User: I'm working from two sequences, a target and a starting binder. The target is a ketosteroid isomerase-related protein from Bacteroidota, possibly one domain of it.
Target: MNNIAEQNKQTVEKFFSSIEDQNFDFFQELFTTDARGFQPFAPNGFPNNLIGAEGFYKEFSEVAARFGFKSIKFFPRLILTTEDPNFIFAQFSGNVDLAQGGKYQNQYLATFKFIDGKIFEYTEYFNPIILSKTFGIPL
Starting binder: SSENGLFAGTGMSRNQQLYELIYMMVRLVNIIAKVENSDDPDDRDLLRRARRLLARVQREYRELYRQ

The predicted pose of the binder on its target:
Amino acid sequence: MNNIAEQNKQTVEKFFSSIEDQNFDFFQELFTTDARGFQPFAPNGFPNNLIGAEGFYKEFSEVAARFGFKSIKFFPRLILTTEDPNFIFAQFSGNVDLAQGGKYQNQYLATFKFIDGKIFEYTEYFNPIILSKTFGIPL
Amino acid sequence: SSENGLFAGTGMSRNQQLYELIYMMVRLVNIIAKVENSDDPDDRDLLRRARRLLARVQREYRELYRQ
Repeated sequence: MNNIAEQNKQTVEKFFSSIEDQNFDFFQELFTTDARGFQPFAPNGFPNNLIGAEGFYKEFSEVAARFGFKSIKFFPRLILTTEDPNFIFAQFSGNVDLAQGGKYQNQYLATFKFIDGKIFEYTEYFNPIILSKTFGIPL
Repeated sequence: SSENGLFAGTGMSRNQQLYELIYMMVRLVNIIAKVENSDDPDDRDLLRRARRLLARVQREYRELYRQ
């Protein structure tokens, strides 16, 4: 295992903690300027191609506000290094307290591709059945 | 795009309309969750109206996406 992979793993930890702490200025610093985000299981119309650190911040903030996310915690989480030190894999649960009461709890797989210690590609595979059932979105 | 839809004539793209329909469904589900177990007659009426509108929004979403 090399120092680059461990540093990238620590950046993925910061990705999760910055969202949990609602430190979105810090969150934006984790990405390259031209980073891309993908959500391959997103329902039609849902954001599935996010552009740049600012785009990530804007879309996350808007979804949280419009879906009524009061708080979010990512646990348990498992962050795995791979044989490519610039490719990190994560398996995690998202736990959201909703403003109206109740919870939204989803399960995720994600990949992070790095350039020079910053995230340049984030691909998130959430469970669309859980999203659909929680928020009434037809599949 | 649907000419009879909730966003007809707004100038919104198909993807923008789909995104706004998603947010409408989320808001309606949140309203329903808030009043679902209330015995207050006004809340029961709100619940019935919210469920009806949710079904319409869901139909528009499916139609716009699938057609």
Where do they meet?

Reply: On the target, the site combines helix residues (Glu59, Glu62, Val63, Arg66, Phe67, Thr134, Phe135) with loop residues (Pro43 to Pro47, Ala99, Gln100, Gly136 to Pro138). It offers exposed greasy surface, loop backbone that can hydrogen-bond, and charges of both signs. The binder, a 67-residue minibinder, answers with two helices. From the first, Leu18, Tyr19, Ile22, Met25, Val26 and Val29 cover mostly nonpolar surface, while Glu20 forms a salt bridge with target Arg66. From the second, Gln58, Tyr61, Arg62 and Tyr65 face the loops. Both the complexes and the rankings discussed here come from computer modelling, not from binding experiments.

User: Take a mutant with two replacements in the binder: tyrosine 23 to isoleucine and glutamine 58 to leucine. What happens?

Reply: In the baseline, Tyr23 lies against target Arg66 and Phe67. Gln58 hydrogen-bonds through its side chain to the backbone of target Gly136 and touches Pro138. The mutant ranks far lower, and the model finds no reliable placement for either new side chain. One likely factor is that leucine cannot make Gln58's hydrogen bond, though the pair doesn't show which replacement matters more. The baseline stays.

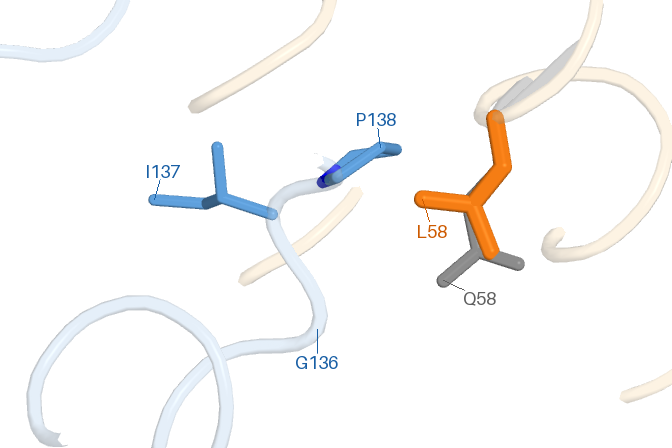
Glutamine 58 to leucine, laid onto the baseline's pose, with the old side chain gray, the new one orange and target residues Gly136, Ile137 and Pro138 blue. In every panel, a dashed line is a polar contact in that particular model; a bond that most other predictions lack is treated as absent in the text.

User: Next, a single replacement on helix 1: asparagine 30 to glycine.

Reply: Asn30 sits near the edge of the site, against target Gln100. Without its side chain, the mutant ranks higher, and it becomes the new baseline. Gly30 only grazes Gln100, so the contacts don't explain the gain. What the result does suggest is that Asn30's contact was not essential.

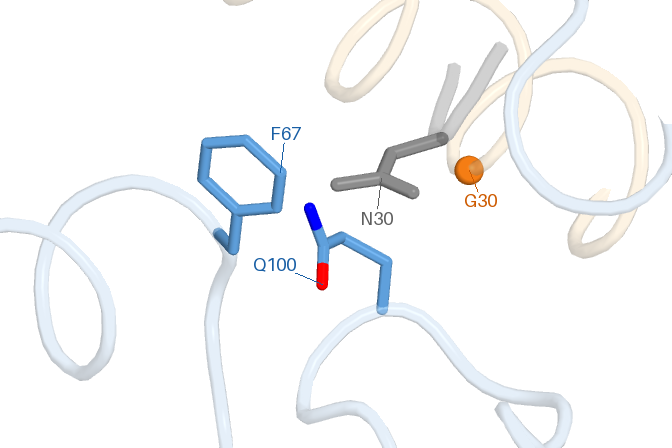
Asparagine 30 to glycine, shown with target residues Phe67 and Gln100.

User: With glycine 30 in place, what about glutamate 20 to methionine, glutamine 58 to glutamate and arginine 62 to glutamate together?

Reply: Glu20 holds the salt bridge with target Arg66, Gln58 bonds to the Gly136 backbone, and Arg62 rests on Pro138. This mutant ranks far lower, with none of the three new residues confidently placed. Methionine has no charge to pair with Arg66, which probably hurts, but the effects of the three can't be separated. The baseline is unchanged.

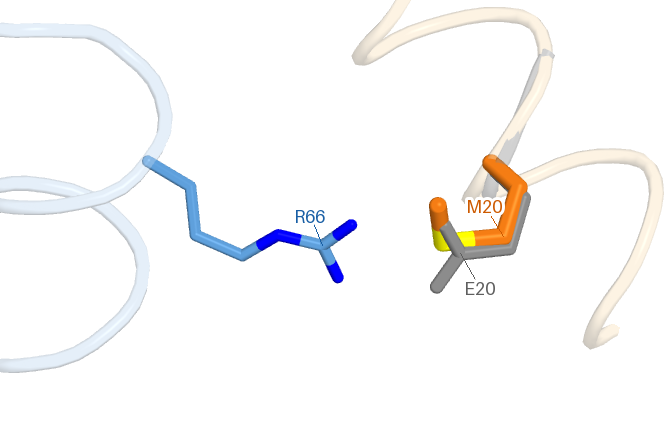
Glutamate 20 to methionine, laid onto the baseline's pose, beside target Arg66.

User: Then a gentler-looking pair: glutamate 20 to glutamine and isoleucine 22 to valine.

Reply: Glu20 has the same salt bridge to lose, and Ile22 fills space against target Phe46 and Ile137. Gentle as it looks, the pair ranks far lower, and its pose is not trustworthy. Glutamine is close to glutamate in size but neutral, so the missing charge is a plausible cause; valine's smaller side chain could also contribute. The baseline stands.

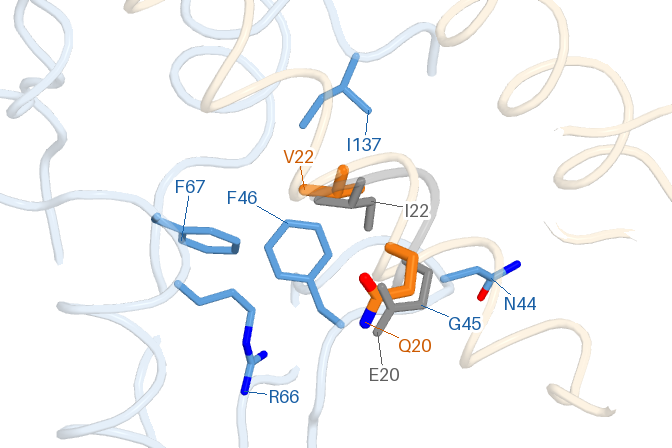
Glutamate 20 to glutamine and isoleucine 22 to valine, with target residues Asn44, Gly45, Phe46, Arg66, Phe67 and Ile137.

User: Could large aromatics help? I mean glycine 30 to tyrosine with glutamine 58 to tryptophan.

Reply: Gly30 has almost no contact to give up, while Gln58 has its hydrogen bond to the Gly136 backbone and its contact with Pro138. The prediction is a far lower rank, again without a dependable pose. Tryptophan is much bulkier than glutamine and may not fit the same space, but tyrosine 30 could share the blame. We keep the baseline.

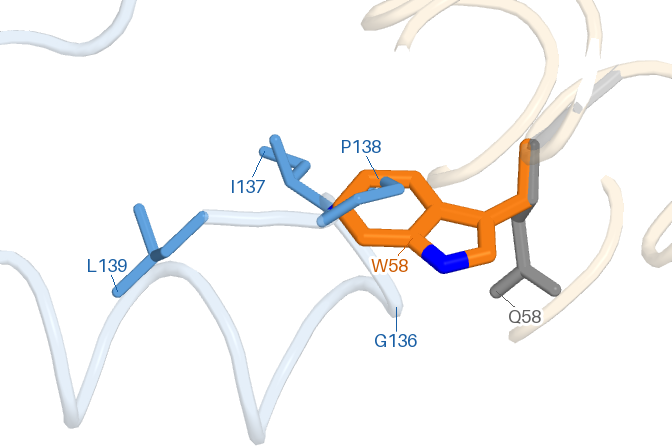
Glutamine 58 to tryptophan, laid onto the baseline's pose, near target residues Gly136, Ile137, Pro138 and Leu139.

User: Now three replacements along helix 1: leucine 18 to valine, glutamate 20 to lysine and tyrosine 23 to phenylalanine.

Reply: Leu18 covers target Asn44 and Gly45, Glu20 pairs with Arg66, and Tyr23 also lies on Arg66. The mutant ranks far lower. Val18 just reaches Gly45, Lys20 has no stable partner, and Phe23 makes only slight contact with Ala65 and Arg66. Nearby, binder Asn15 and Tyr19 lose their hold on Gly45, despite new contacts from Ile22 to Phe67 and Tyr65 to Gly45. Lysine probably repels Arg66, since both are positive, though this trial can't isolate that effect. The baseline remains.

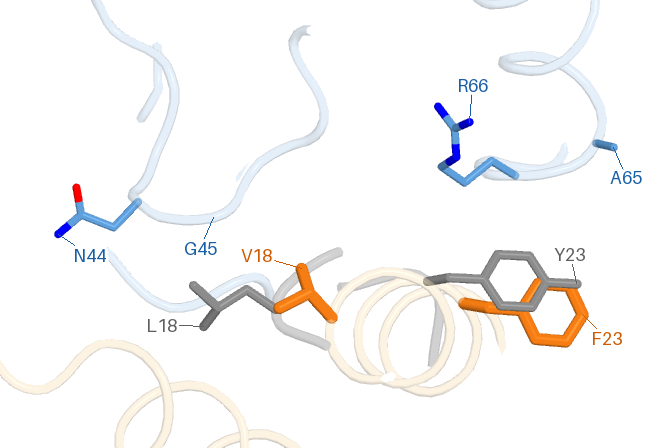
Leucine 18 to valine and tyrosine 23 to phenylalanine, with target residues Asn44, Gly45, Ala65 and Arg66.

User: What if the charge at 20 is kept: glutamate 20 to aspartate, with tyrosine 23 to methionine and lysine 34 to glutamine?

Reply: Glu20 and Tyr23 both engage target Arg66, and Lys34 only brushes Gln100. The mutant ranks lower, though not drastically so. Met23 covers Arg66 and Phe67, and Gln34 gains a firmer contact with Gln100, yet Asp20 holds no steady contact. Aspartate is shorter than glutamate, so it may not reach Arg66. The baseline is retained.

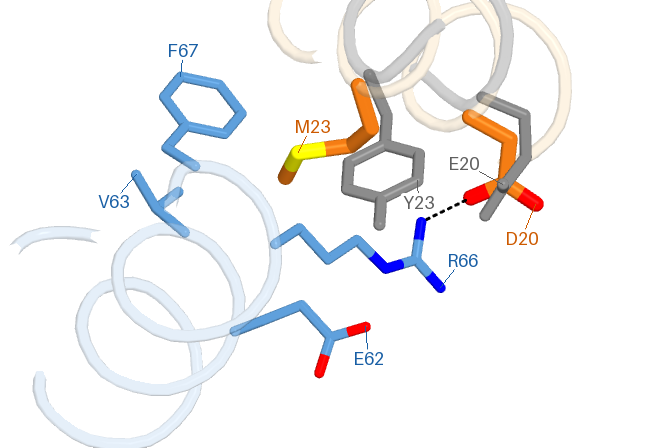
Glutamate 20 to aspartate and tyrosine 23 to methionine, with target residues Glu62, Val63, Arg66 and Phe67.

User: Try leucine 18 to tyrosine, glutamate 20 to glutamine and glutamine 58 to serine.

Reply: At stake are Leu18's contacts with target Asn44 and Gly45, the salt bridge to Arg66, and Gln58's bond to the Gly136 backbone. Far lower is where this one ranks, with no reliable placement for the new residues. Serine is polar but short, and perhaps cannot span the distance glutamine does. That is only one candidate among three replacements, and the baseline holds.

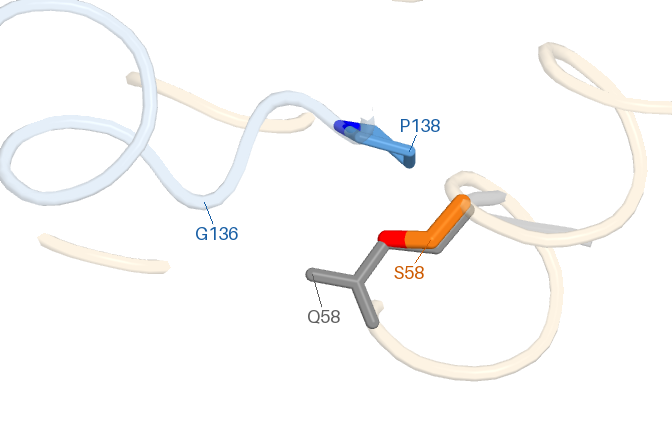
Glutamine 58 to serine, laid onto the baseline's pose, near target residues Gly136 and Pro138.

User: Phenylalanine 23 again, but now with tyrosine 65 to leucine and nothing else.

Reply: Tyr23 rests on target Arg66, and Tyr65, on helix 2, rests on Asn44. This mutant ranks higher and becomes the baseline. Phe23 now covers Glu62, Arg66 and Phe67, while Leu65 still touches Asn44. Ile22 also gains Phe67, and Glu20 ends up near the like-charged Glu62. Phenylalanine keeps the aromatic ring without the polar hydroxyl, which may suit Phe67, but the gain belongs to the pair.

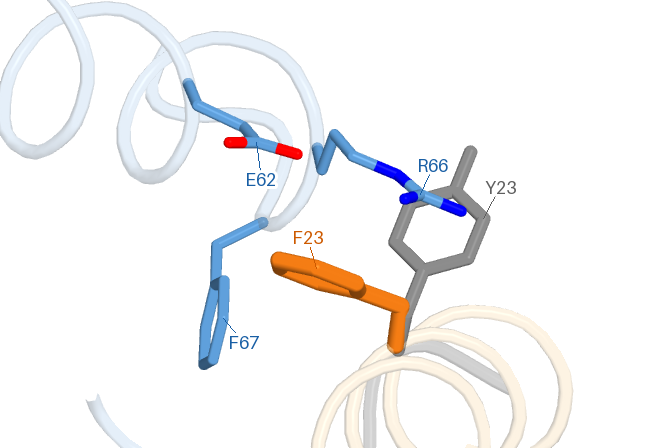
Tyrosine 23 to phenylalanine, with target residues Glu62, Arg66 and Phe67.

User: From that baseline, asparagine 15 to glutamine alone?

Reply: Asn15 hydrogen-bonds through its side chain to the backbone of target Gly45 and packs against that residue. The mutant ranks about level with the baseline, which is kept with Asn15. Gln15 makes the same contacts, as might be expected from a side chain with the same amide group, although Ile22 loses its touch on Phe67.

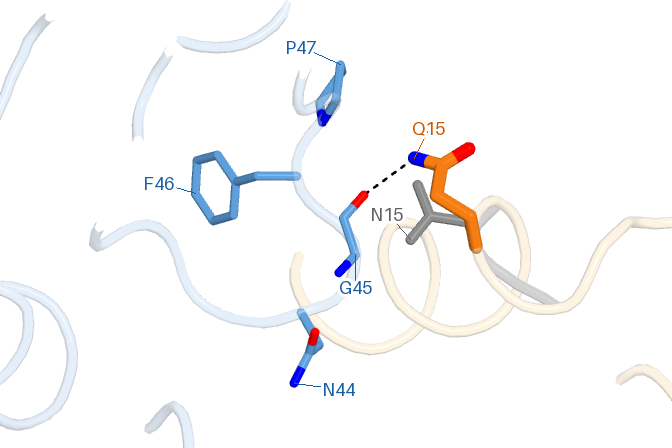
Asparagine 15 to glutamine, with target residues Asn44, Gly45, Phe46 and Pro47.

User: Next, methionine 25 to histidine, valine 26 to isoleucine and lysine 34 to serine.

Reply: Met25 covers target Pro138, Val26 sits against Phe67 and Phe135, and Lys34 lies on Gln100. Together the replacements rank far lower, and the modelled pose can't be relied on. Histidine is more polar than methionine and probably suits this greasy surface less well, but the trial doesn't single it out. No change to the baseline.

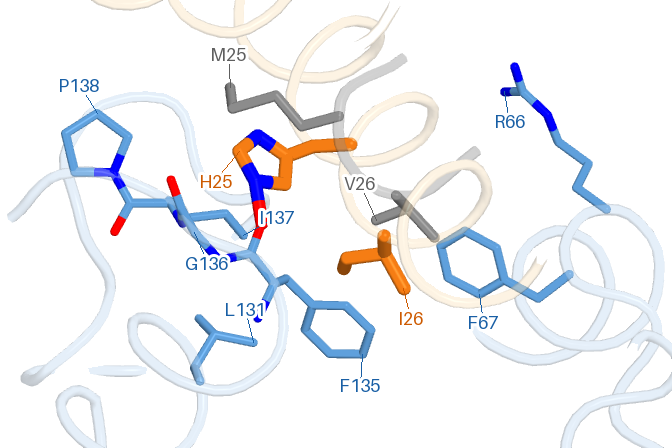
Methionine 25 to histidine and valine 26 to isoleucine, with target residues Arg66, Phe67, Leu131, Phe135, Gly136, Ile137 and Pro138.

User: And leucine 18 to tyrosine, valine 29 to asparagine and tyrosine 61 to leucine?

Reply: Leu18 touches target Asn44 and Gly45, and Val29 touches Phe135. Tyr61 hydrogen-bonds through its side chain to the Asn44 backbone and covers Ile137 and Pro138. The mutant ranks far lower, with no confident position for any of the three. Leucine can't replace Tyr61's hydrogen bond, a likely cost, though the other two may add to it. The baseline carries on.

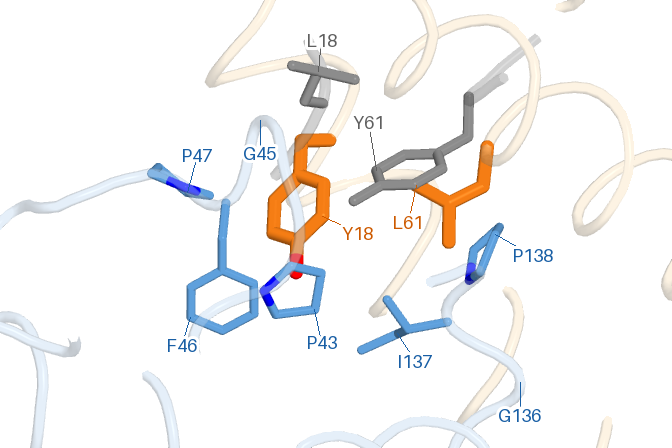
Leucine 18 to tyrosine and tyrosine 61 to leucine, with target residues Pro43, Gly45, Phe46, Pro47, Gly136, Ile137 and Pro138.

User: Here is a single replacement: tyrosine 19 to aspartate.

Reply: Tyr19 spreads over target Gly45, Phe46, Pro47 and Glu59, and also hydrogen-bonds to Glu59. With aspartate there, the mutant ranks far lower. Asp19 does form a salt bridge with Arg66, but Tyr19's own contacts vanish, Asn15 lets go of Gly45, and Leu18 lets go of Asn44. A small, charged side chain probably can't replace the broad aromatic surface. Since nothing else changes, the loss belongs to this position. The baseline stays put.

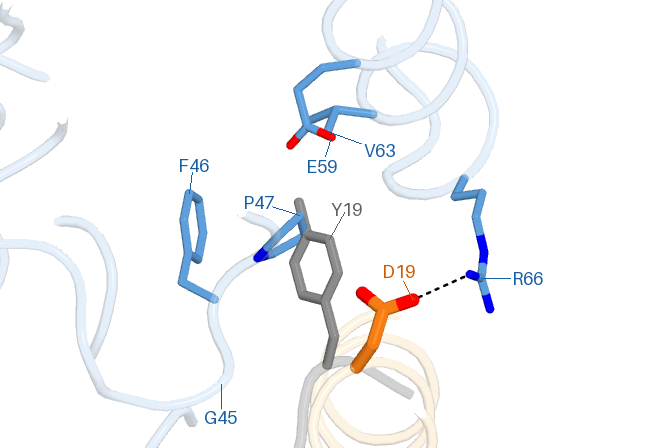
Tyrosine 19 to aspartate, with target residues Gly45, Phe46, Pro47, Glu59, Val63 and Arg66.

User: Now asparagine 15 to glutamine returns, joined by valine 26 to alanine and leucine 65 to glutamine.

Reply: Asn15 bonds to the target's Gly45 backbone, Val26 packs on Phe67 and Phe135, and Leu65 lies on Asn44. The combination ranks higher and is the new baseline. Gln15 repeats the Gly45 contacts. Ala26 still touches both phenylalanines, and its backbone now hydrogen-bonds with that of Phe135. Gln65 hydrogen-bonds to Asn44, and Met25 gains Gly136. A polar side chain at 65 plausibly suits polar Asn44 better than leucine does, but the credit can't be divided.

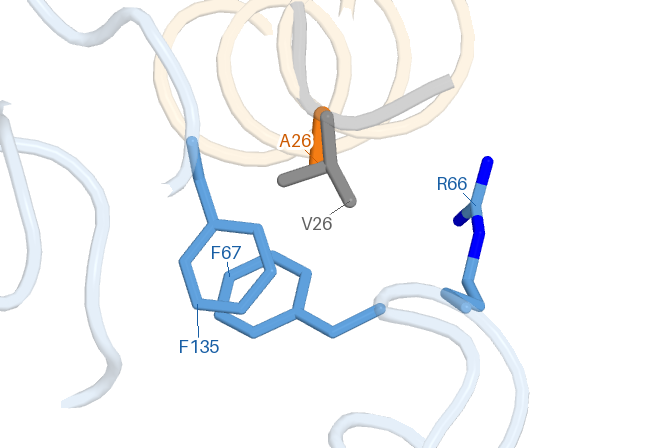
Valine 26 to alanine, with target residues Arg66, Phe67 and Phe135.

User: On top of that, leucine 18 to tyrosine, glutamate 20 to tyrosine and glutamine 65 to methionine?

Reply: Leu18 covers target Asn44 and Gly45, Glu20 pairs with Arg66 despite Glu62 nearby, and Gln65 bonds to Asn44. The mutant ranks far lower, and the new side chains have no trustworthy placement. Tyrosine 20 carries no negative charge for Arg66, a probable weakness, but all three replacements are suspects. The baseline is as before.

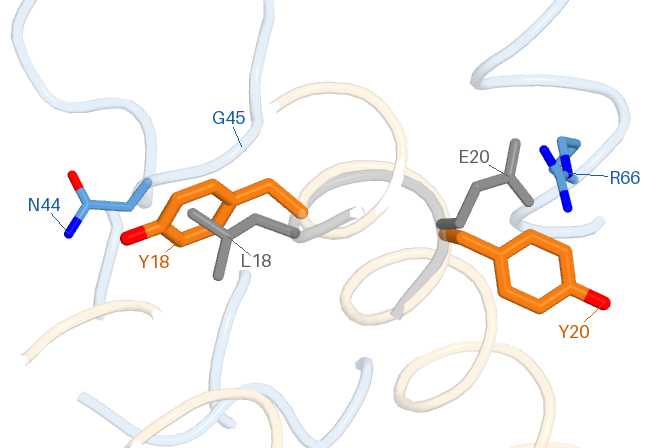
Leucine 18 to tyrosine and glutamate 20 to tyrosine, laid onto the baseline's pose, with target residues Asn44, Gly45 and Arg66.

User: What about glutamate 20 to leucine with arginine 62 to methionine?

Reply: Glu20 brings the salt bridge to target Arg66, and Arg62 lies against Pro138. Once more the rank is far lower and the pose uncertain. Leucine, being nonpolar, would leave Arg66's charge unpaired, which may explain part of the drop; methionine 62 can't be judged separately. The baseline survives.

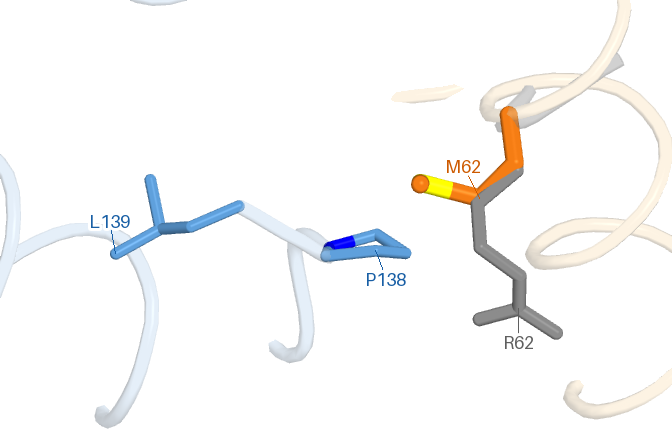
Arginine 62 to methionine, laid onto the baseline's pose, near target residues Pro138 and Leu139.

User: Then glutamine 15 to glutamate and methionine 25 to glycine?

Reply: Gln15 bonds to the Gly45 backbone and packs there, while Met25 covers target Gly136, Ile137 and Pro138. The pair ranks far lower. Glu15 keeps the hydrogen bond but not the packing, and Gly25 barely meets Phe135. Tyr19 also loses packing on Glu59, and Glu20 and Phe23 move away from Glu62. Glycine has no side chain to cover the surface Met25 did, a likely contributor, though the trial tests both replacements at once. The baseline is kept.

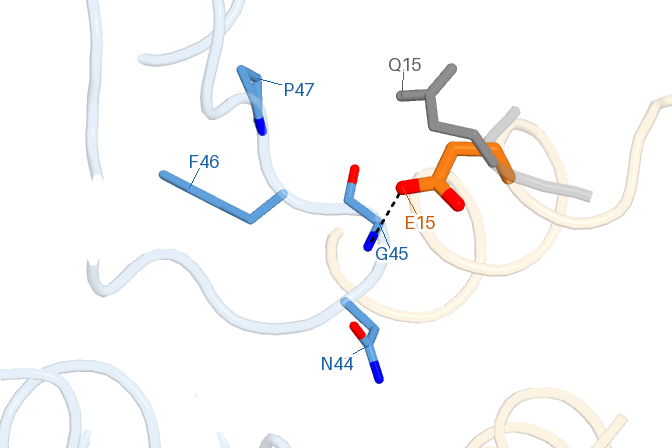
Glutamine 15 to glutamate, with target residues Asn44, Gly45, Phe46 and Pro47.

User: And glutamine 15 to methionine, by itself?

Reply: The same hydrogen bond and packing at target Gly45 are in play. This mutant ranks lower, by a plain but not large margin. Met15 only skims Asn44 and Gly45. Tyr19 swaps its hydrogen bond from Glu59 to Glu62 and loses its packing on Phe46 and Glu59, while Ile22 picks up Gly45. Methionine can't make glutamine's side-chain hydrogen bond, which probably accounts for some of the loss. The baseline holds its place.

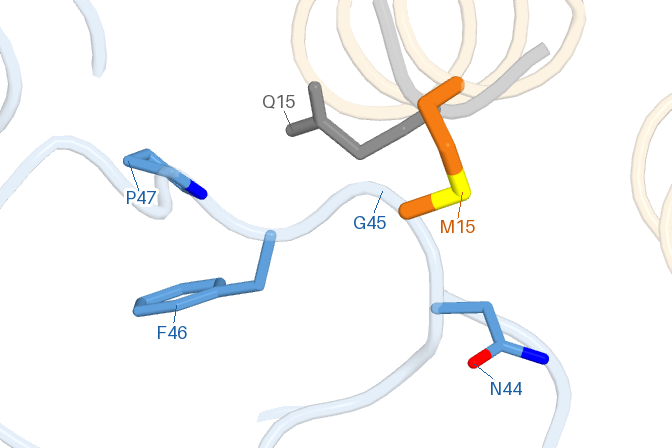
Glutamine 15 to methionine, with target residues Asn44, Gly45, Phe46 and Pro47.

User: So which design comes out best overall?

Reply: It is the baseline with glutamine 15, phenylalanine 23, alanine 26, glycine 30 and glutamine 65. It ranks far higher than the starting design, and its modelled interface is confident.
Final binder: SSENGLFAGTGMSRQQQLYELIFMMARLVGIIAKVENSDDPDDRDLLRRARRLLARVQREYRELQRQ

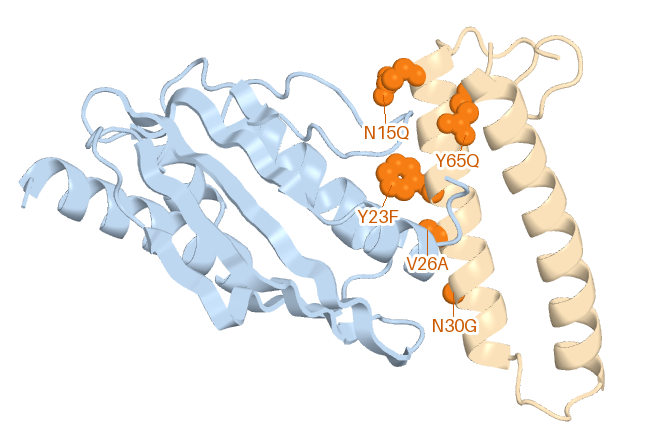
The whole final complex, with the target pale blue, the binder pale orange and the side chains that differ from the start shown as orange spheres.

User: What does this target want from a binder, then?

Reply: The predictions favor a mostly nonpolar first helix with a few well-placed polar groups. Position 19 has the clearest evidence: keep the tyrosine over Gly45, Phe46, Pro47 and Glu59, because aspartate alone is costly. Position 15 favors a side chain that hydrogen-bonds to the Gly45 backbone. Asparagine and glutamine rank alike there, and methionine ranks lower. Glycine at 30 is favored over asparagine, for reasons the contacts don't reveal.

Elsewhere the evidence comes from combined replacements, so it is more tentative. Keep glutamate at 20 to face Arg66; every mutant that changes it ranks lower, including the one with aspartate. Keep glutamine at 58 for the Gly136 backbone and tyrosine at 61 for the Asn44 backbone. Leucine 18, isoleucine 22, methionine 25 and valine 29 supply nonpolar cover, and their tested replacements appear only in lower-ranking mutants. The same is true of arginine 62, beside Pro138. Phenylalanine at 23 and alanine at 26 appear in gains, though phenylalanine 23 also appears in a loss alongside other replacements. At 65, leucine and then glutamine each arrive with a gain, and glutamine adds a hydrogen bond to Asn44.

What to avoid, on these predictions, is giving up the negative charge facing Arg66, trading Tyr19's aromatic surface for a small acid, or removing side chains that bond to the loop backbone. A new salt bridge or an extra contact doesn't guarantee a better rank if the surrounding interface loosens.